Q: The target is methylated-DNA--protein-cysteine methyltransferase, with this sequence: MTLSIEVYKKLLKVQKGKVTTYGDLAKAVGLKNGQRVIGMIMKNNPFPVIIPCHRVVKFNGEIGGYAYGEKIKSNMLSKEGITIKDGKILDFDIKKHSF

The starting design is a 75-residue minibinder: HMTRAELRARRAELLAEAGKLYRPMRGFVRRFIDNSINRGSTDGDEEEDAEFRRAAAKVLDKQEAIARIDALLAQ

Structure prediction before any mutation:
Amino acid sequence: MTLSIEVYKKLLKVQKGKVTTYGDLAKAVGLKNGQRVIGMIMKNNPFPVIIPCHRVVKFNGEIGGYAYGEKIKSNMLSKEGITIKDGKILDFDIKKHSF
Amino acid sequence: HMTRAELRARRAELLAEAGKLYRPMRGFVRRFIDNSINRGSTDGDEEEDAEFRRAAAKVLDKQEAIARIDALLAQ
Repeated sequence: MTLSIEVYKKLLKVQKGKVTTYGDLAKAVGLKNGQRVIGMIMKNNPFPVIIPCHRVVKFNGEIGGYAYGEKIKSNMLSKEGITIKDGKILDFDIKKHSF
Repeated sequence: HMTRAELRARRAELLAEAGKLYRPMRGFVRRFIDNSINRGSTDGDEEEDAEFRRAAAKVLDKQEAIARIDALLAQ
């Protein structure tokens, strides 16, 4: 079973208007301290936009990097109804997806 | 129990099926990103988004089946 496939399947469940974190995705696939591994899997996403790696953010609500730049990531999230101020998601705890 | 020949045939079938789904998905992503770069943003179509999300799930299922076949063939 390929770990990246499990991660992408979990990520497909994160709907517009919600986000997840590198840590929460790692936990969802059974990784302890797997944030760096999840980051590499996001970098290798074969179907960005469709498999929504732009909805994966840092544990503290900072949006972080994106394959096509932070500006595009911010624009995509904003169009999905997520308000970003100073690189951080407003009402972050409400916007987090539960696995 | 599948023979090795049957496993290879199923693997080839899964690859072909995934390939038919893969090409439109890559096209959509390319157009979306190109529009975002050139126009600053693009609107999504809810019906098209759901269609591609379902296609991505199917591709992942086929890739998972291929991975299981590869593990069996490596024994």

A: All the structures and binding outcomes discussed here are computational predictions, not experimental measurements.

Q: What does I33W+R53W do to the starting binder?

A: This mutant ranks far lower than the start, which remains the reference. In binder helix 1, Ile33 lies against the target's Val49 and Tyr68, while Arg53 in helix 2 only grazes target Leu12 and Ile50. The mutant sits in a different pose, with Trp33 on target Leu12 and Trp53 against Ile5, Tyr8, Lys9 and Leu12. The original arrangement may lack room for the large rings, though neither can be blamed alone.

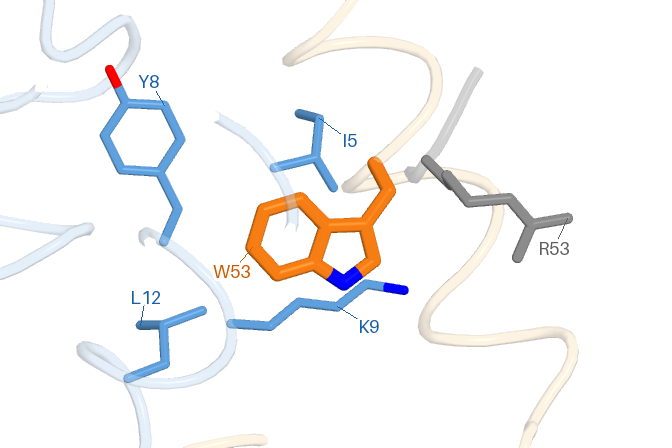
R53W is shown near target Ile5, Tyr8, Lys9 and Leu12, with the old binder laid onto the new pose, the old side chain gray, the new one orange and target residues blue. Dashes in these pictures mark polar contacts in a single prediction; the text goes by what most predictions agree on, which may be fewer bonds.

Q: How does I33P+A57Q fare?

A: The pair is predicted to destabilize the complex. Binder Pro33 gives up the contacts with target Val49 and Tyr68, and binder Val29 loses target Ile50. Gln57 in helix 2 meets target Leu12 more fully than alanine does, and binder Ile37 and Arg39 gain backbone hydrogen bonds to target Lys79. Proline tends to distort helices, which could outweigh those gains.

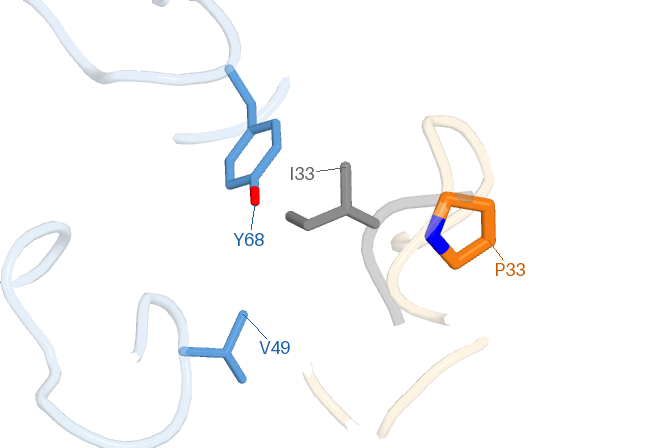
I33P is shown with target Val49 and Tyr68.

Q: What about D61A?

A: It is predicted to be highly damaging. Asp61 in binder helix 2 forms a salt bridge with target Lys9, whereas alanine makes no lasting contact, and the pose shifts. The charge pair probably helps hold this helix in register.

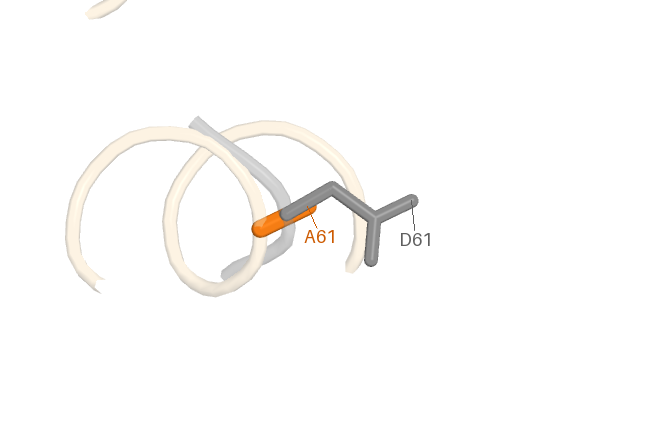
D61A is shown with the old binder laid onto the new pose and no target residue near enough to draw.

Q: What happens with M25E?

A: By the model, this mutant is much less likely to bind. Met25 in binder helix 1 rests on Phe47 and Ile50 in a target loop. The mutant cannot be placed reliably, so its contacts are unknown, but burying a charge against those hydrophobic residues would plausibly be costly.

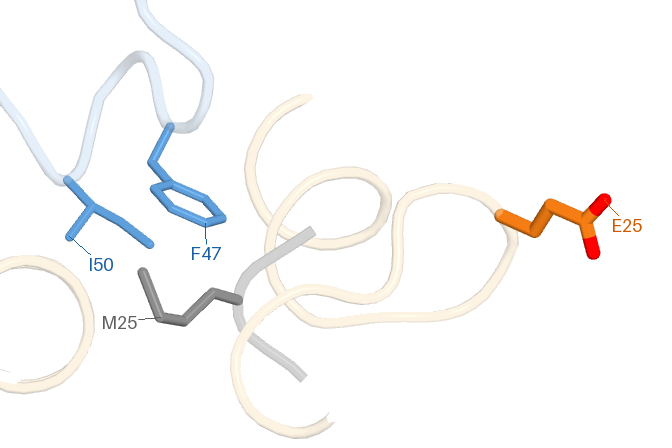
M25E is overlaid on the earlier design's pose, beside target Phe47 and Ile50.

Q: And A57K?

A: The substitution is predicted to destabilize the complex severely. Binder Ala57 just brushes target Leu12, and with lysine there the model settles on no dependable arrangement. A long, positive side chain may be unwelcome beside that leucine, on a target helix that also carries Lys9.

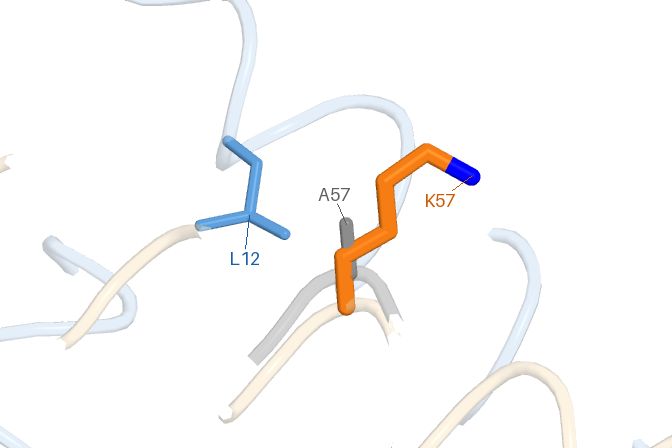
A57K is overlaid on the earlier design's pose, beside target Leu12.

Q: How does M25N compare with the reference?

A: It ranks far lower. As with glutamate, replacing the methionine that covers target Phe47 and Ile50 leaves the binder's placement uncertain. Asparagine is neutral, so charge alone cannot explain both results. The likelier common cause is the loss of a long nonpolar side chain.

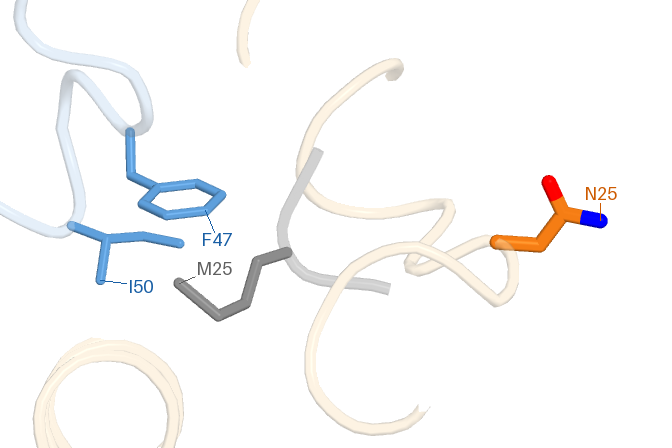
M25N is overlaid on the earlier design's pose, with target Phe47 and Ile50.

Q: What is the prediction for F52M?

A: F52M is predicted to stabilize the complex, and this mutant becomes the reference. Met52 in binder helix 2 contacts target Ile50 just as phenylalanine does, and binder Gln63 gains a contact with target Ile5. A flexible hydrophobic side chain may let the helix settle more comfortably than a rigid ring allows.

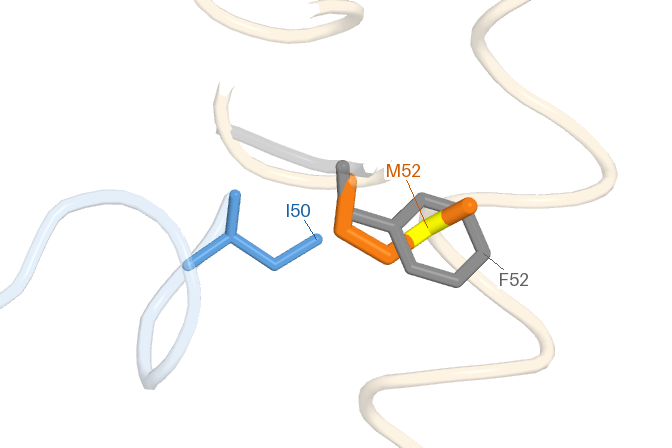
F52M is shown beside target Ile50.

Q: What does I33E do on that background?

A: It is predicted to be tolerated, ranking about level, so the reference keeps Ile33. Glutamate preserves the contact with target Tyr68 and adds a hydrogen bond to it. Binder Phe32 also reaches Tyr68, but binder Val29 loses target Pro48 and binder Ser36 loses target Ile72. Tyrosine offers both a ring and a hydroxyl, which may explain why either kind of partner serves.

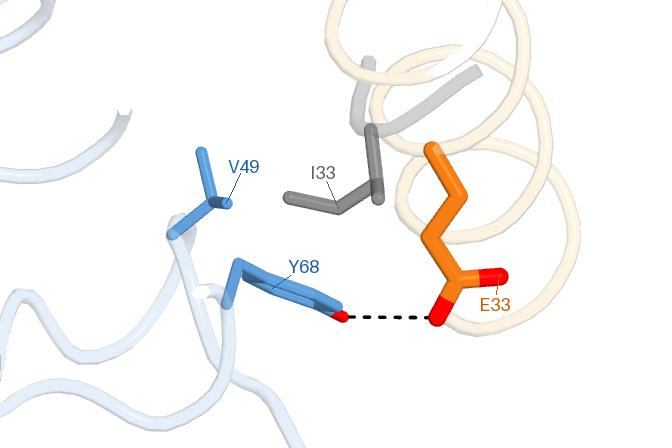
I33E is shown with target Val49 and Tyr68.

Q: How about V29W+D49W?

A: Together they are predicted to be very damaging. Trp29 in binder helix 1 keeps valine's partners, target Phe47, Pro48 and Ile50. Trp49 in helix 2 trades a salt bridge with target Lys16 for contact with target Val49 and Ile50, and binder Glu46 takes over Lys16. Binder Ser36, Thr42 and Asp43 lose target Ile72, Met76 and Lys79, respectively, although binder Ile37 picks up Ile72 and Gly40 gains a backbone hydrogen bond to Lys79. The added bulk may disturb the fit around the binder's loop, but the two effects cannot be separated.

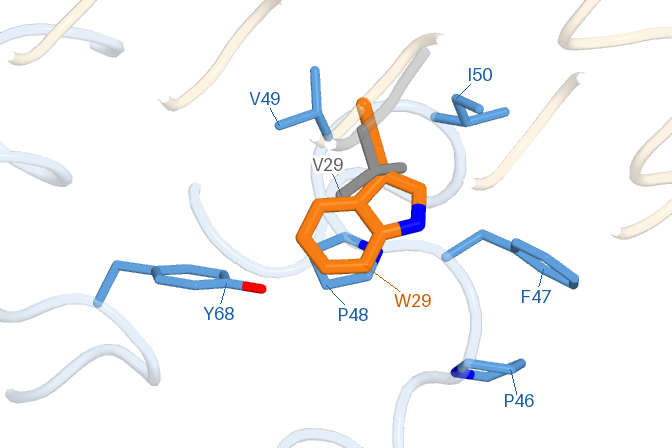
V29W is shown with target Pro46, Phe47, Pro48, Val49, Ile50 and Tyr68.

Q: Where does D43Y+E64M rank?

A: It ranks far below the reference. Asp43 in the binder's loop pairs with target Lys79, while Glu64 in helix 2 pairs with target Lys9 and touches Met1. In the mutant the pose shifts: Tyr43 has no consistent partner, Met64 lands on target Ile72, and binder Ser36 and Thr42 lose target Ile72 and Met76. Removing salt bridges at separate parts of the interface probably leaves the binder less well oriented.

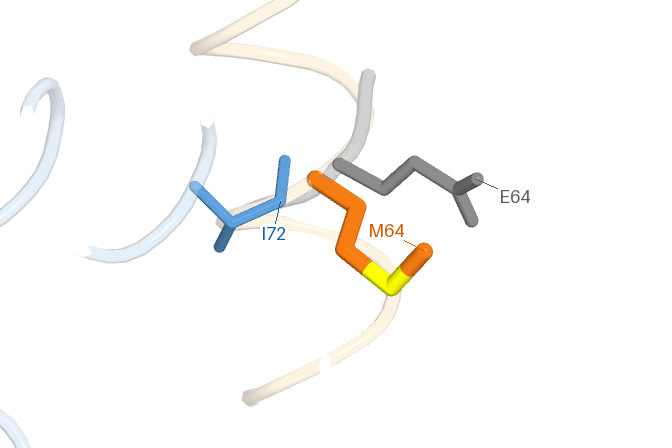
E64M is shown near target Ile72, with the old binder laid onto the new pose.

Q: What follows from R26A+F28T?

A: By the model, this mutant is less likely to bind. In binder helix 1, position 26 only skims target Phe47 as either arginine or alanine. Phe28 leans on target Ile50, which the shorter, more polar threonine hardly reaches. That lost hydrophobic contact is a plausible cause, though the pair does not isolate it.

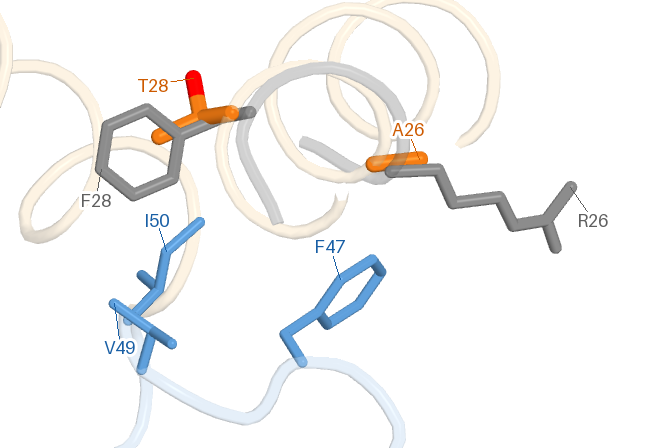
F28T and R26A are shown with target Phe47, Val49 and Ile50.

Q: And Y22L?

A: It is predicted to destabilize the complex greatly. Leu22 in binder helix 1 still meets target Phe47, as tyrosine does, but the pose shifts and binder Ser36, Thr42 and Asp43 part from target Ile72, Met76 and Lys79. Perhaps the shorter, branched leucine can keep that contact only if the whole binder moves.

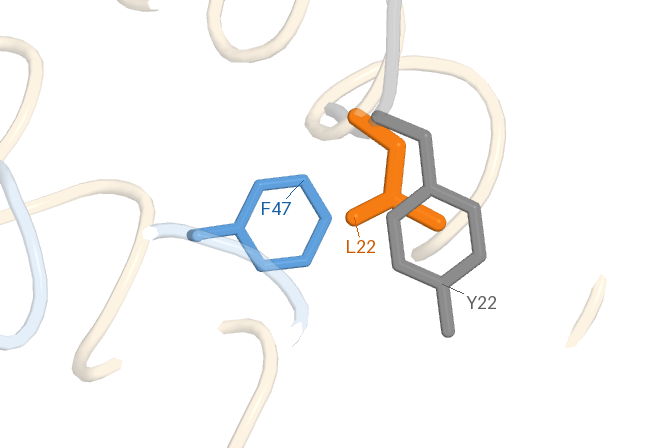
Y22L is shown beside target Phe47.

Q: What does the model make of V29L+R53L?

A: The ranking is essentially unchanged, and the pair is not carried forward. Binder Leu29 touches target Pro48 and Val49, where valine touches Phe47, Pro48 and Ile50. Binder Leu53 sits against target Leu12, which arginine only grazes. Both new side chains find nonpolar partners, so the exchange may be roughly even.

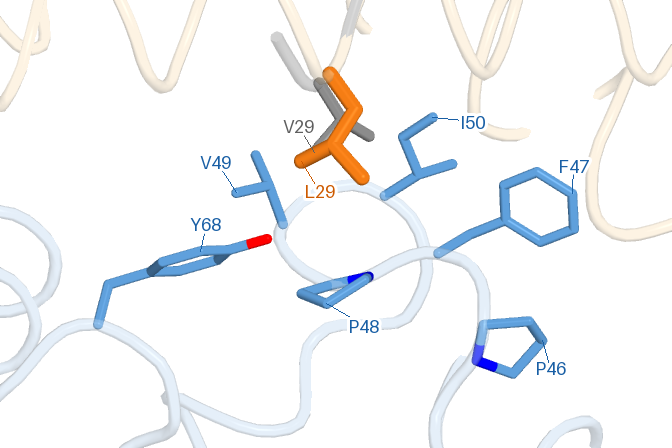
V29L is shown with target Pro46, Phe47, Pro48, Val49, Ile50 and Tyr68.

Q: How does G44V fare?

A: G44V is predicted to be advantageous and joins F52M in the reference. Gly44 in the binder's loop has no persistent target contact, and valine comes only into glancing contact with target Lys16, which explains little. Valine might restrict the loop's flexibility in a useful way.

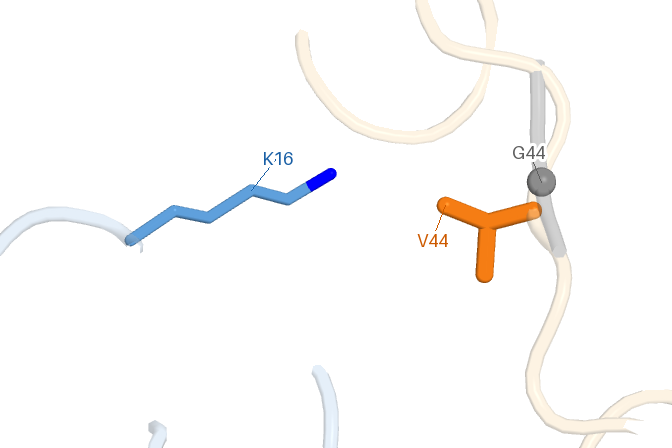
G44V is shown near target Lys16.

Q: What is the effect of F28I?

A: This mutant ranks much lower than the new reference. Binder Phe28 reaches target Ile50, but isoleucine stays in touch with no target residue. Binder Glu46 replaces Asp49 as the partner of target Lys16, and binder Leu60 loses target Leu12. Taken with the threonine mutant, this suggests that position 28 needs the ring's reach and is poorly served by short, beta-branched side chains, even hydrophobic ones.

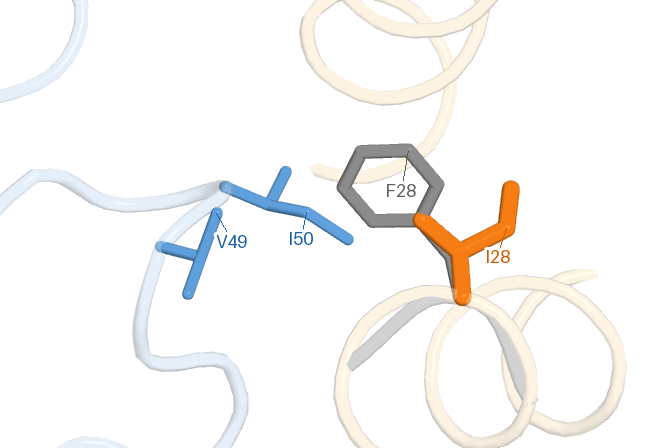
F28I is shown with target Val49 and Ile50.

Q: What about R26Q?

A: It is predicted to be neutral, and the reference stays as it is. Binder Arg26 now lies against target Phe47, while glutamine only brushes it, and binder Glu46 gains a salt bridge with target Lys16. The arginine contact seems dispensable, or else the new charge pair offsets its loss.

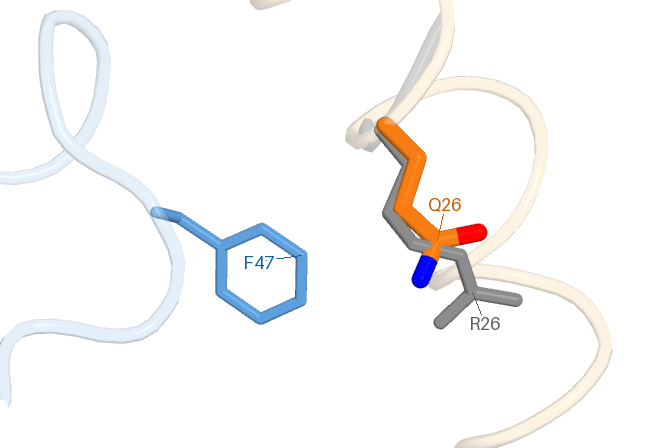
R26Q is shown beside target Phe47.

Q: And R26P+V44L?

A: The combination is predicted to be damaging. Binder Pro26 loses target Phe47, and Leu44 skims target Val49 instead of Lys16. Binder Val59 gains target Phe47, but binder Ala56 and Leu60 lose target Leu12, and Gln63 loses target Ile5. A proline within helix 1 could alter how both helices sit, although the loop substitution may contribute too.

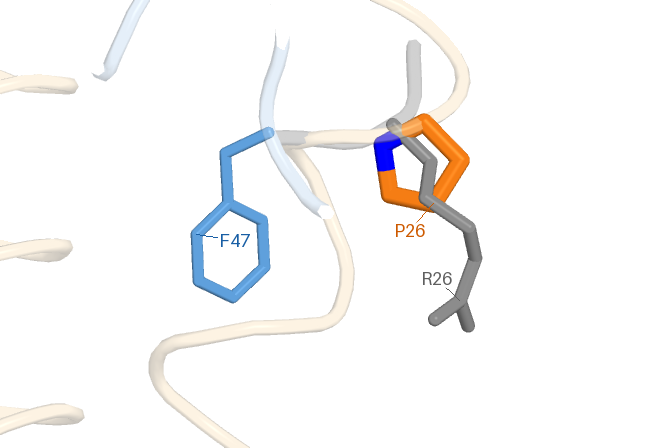
R26P is shown with target Phe47.

Q: What happens with A56Y?

A: By the model, binding becomes far less likely. Ala56 in binder helix 2 fits against target Leu12, whereas tyrosine spreads across target Tyr8, Leu12, Phe47, Ile50 and Ile51. Binder Phe28 gains target Val49 and Glu46 pairs with target Lys16, while binder Leu60 loses Leu12. Despite the added contacts, the ring probably crowds a space better suited to a small residue.

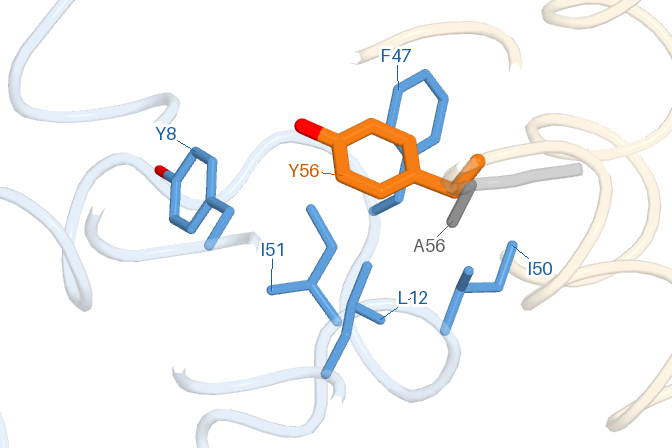
A56Y is shown among target Tyr8, Leu12, Phe47, Ile50 and Ile51.

Q: How does Y22M+D49L compare?

A: It ranks higher and becomes the reference. Binder Met22 keeps the contact with target Phe47, and binder Leu49 leaves target Lys16 to binder Glu46 and lies against target Val49 and Ile50. Binder Phe28 gains target Val49, binder Thr42 replaces Ser36 on target Ile72, and binder Ala56 and Leu60 lose target Leu12. Unbranched methionine may adapt at position 22 where leucine does not, and Leu49 may extend the hydrophobic cover of the target loop, but neither can be credited alone.

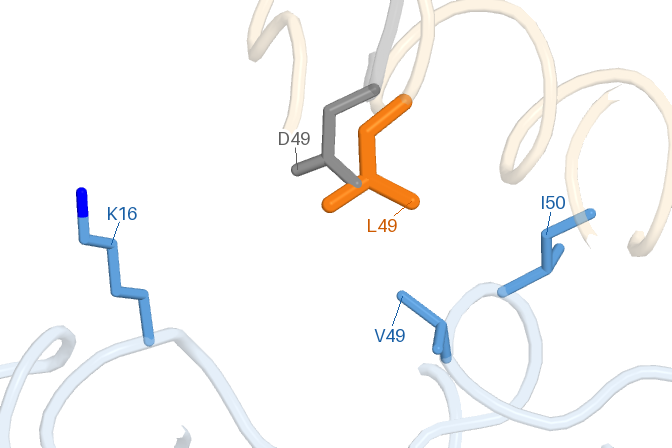
D49L is shown with target Lys16, Val49 and Ile50.

Q: Which design ranks highest overall?

A: The one carrying Y22M+G44V+D49L+F52M ranks far above the start, and its interface is predicted with confidence. Its sequence is: HMTRAELRARRAELLAEAGKLMRPMRGFVRRFIDNSINRGSTDVDEEELAEMRRAAAKVLDKQEAIARIDALLAQ

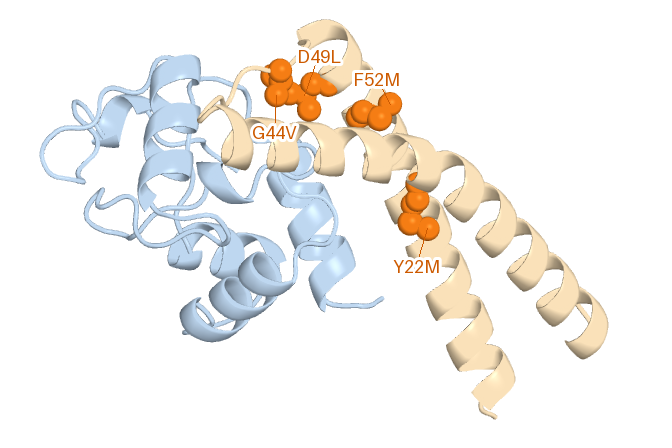
The whole final complex is shown with the target pale blue, the binder pale orange and the side chains that differ from the start as orange spheres.

Q: What does this target want from a binder?

A: The predictions favor hydrophobic cover for the target loop from Phe47 to Ile50, supplied by binder Met22, Met25, Phe28, Val29, Phe32, Leu49 and Met52. Shape seems to matter, with flexible methionines at 22, 25 and 52 and a ring at 28. Binder Arg53 adds hydrogen bonds to the backbone of target Val49 and Ile50, despite sitting near the like charge of target Arg55, and binder Leu60 covers target Ile5, Tyr8 and Lys9.

Around that core, they favor acidic partners for the target's lysines: binder Asp43 for Lys79, Glu46 for Lys16, and Asp61 and Glu64 for Lys9. Valine is preferred to glycine at binder position 44, and there is room for glutamine at 26 or glutamate at 33.

In the binder, the predictions argue against polar residues at 25, leucine at 22, short branched residues at 28, a large ring at 56, lysine at 57 and removing the acid at 61. On the less direct evidence of paired substitutions, they also disfavor prolines in helix 1, added tryptophans at the interface and losing the acids at 43 and 64 together.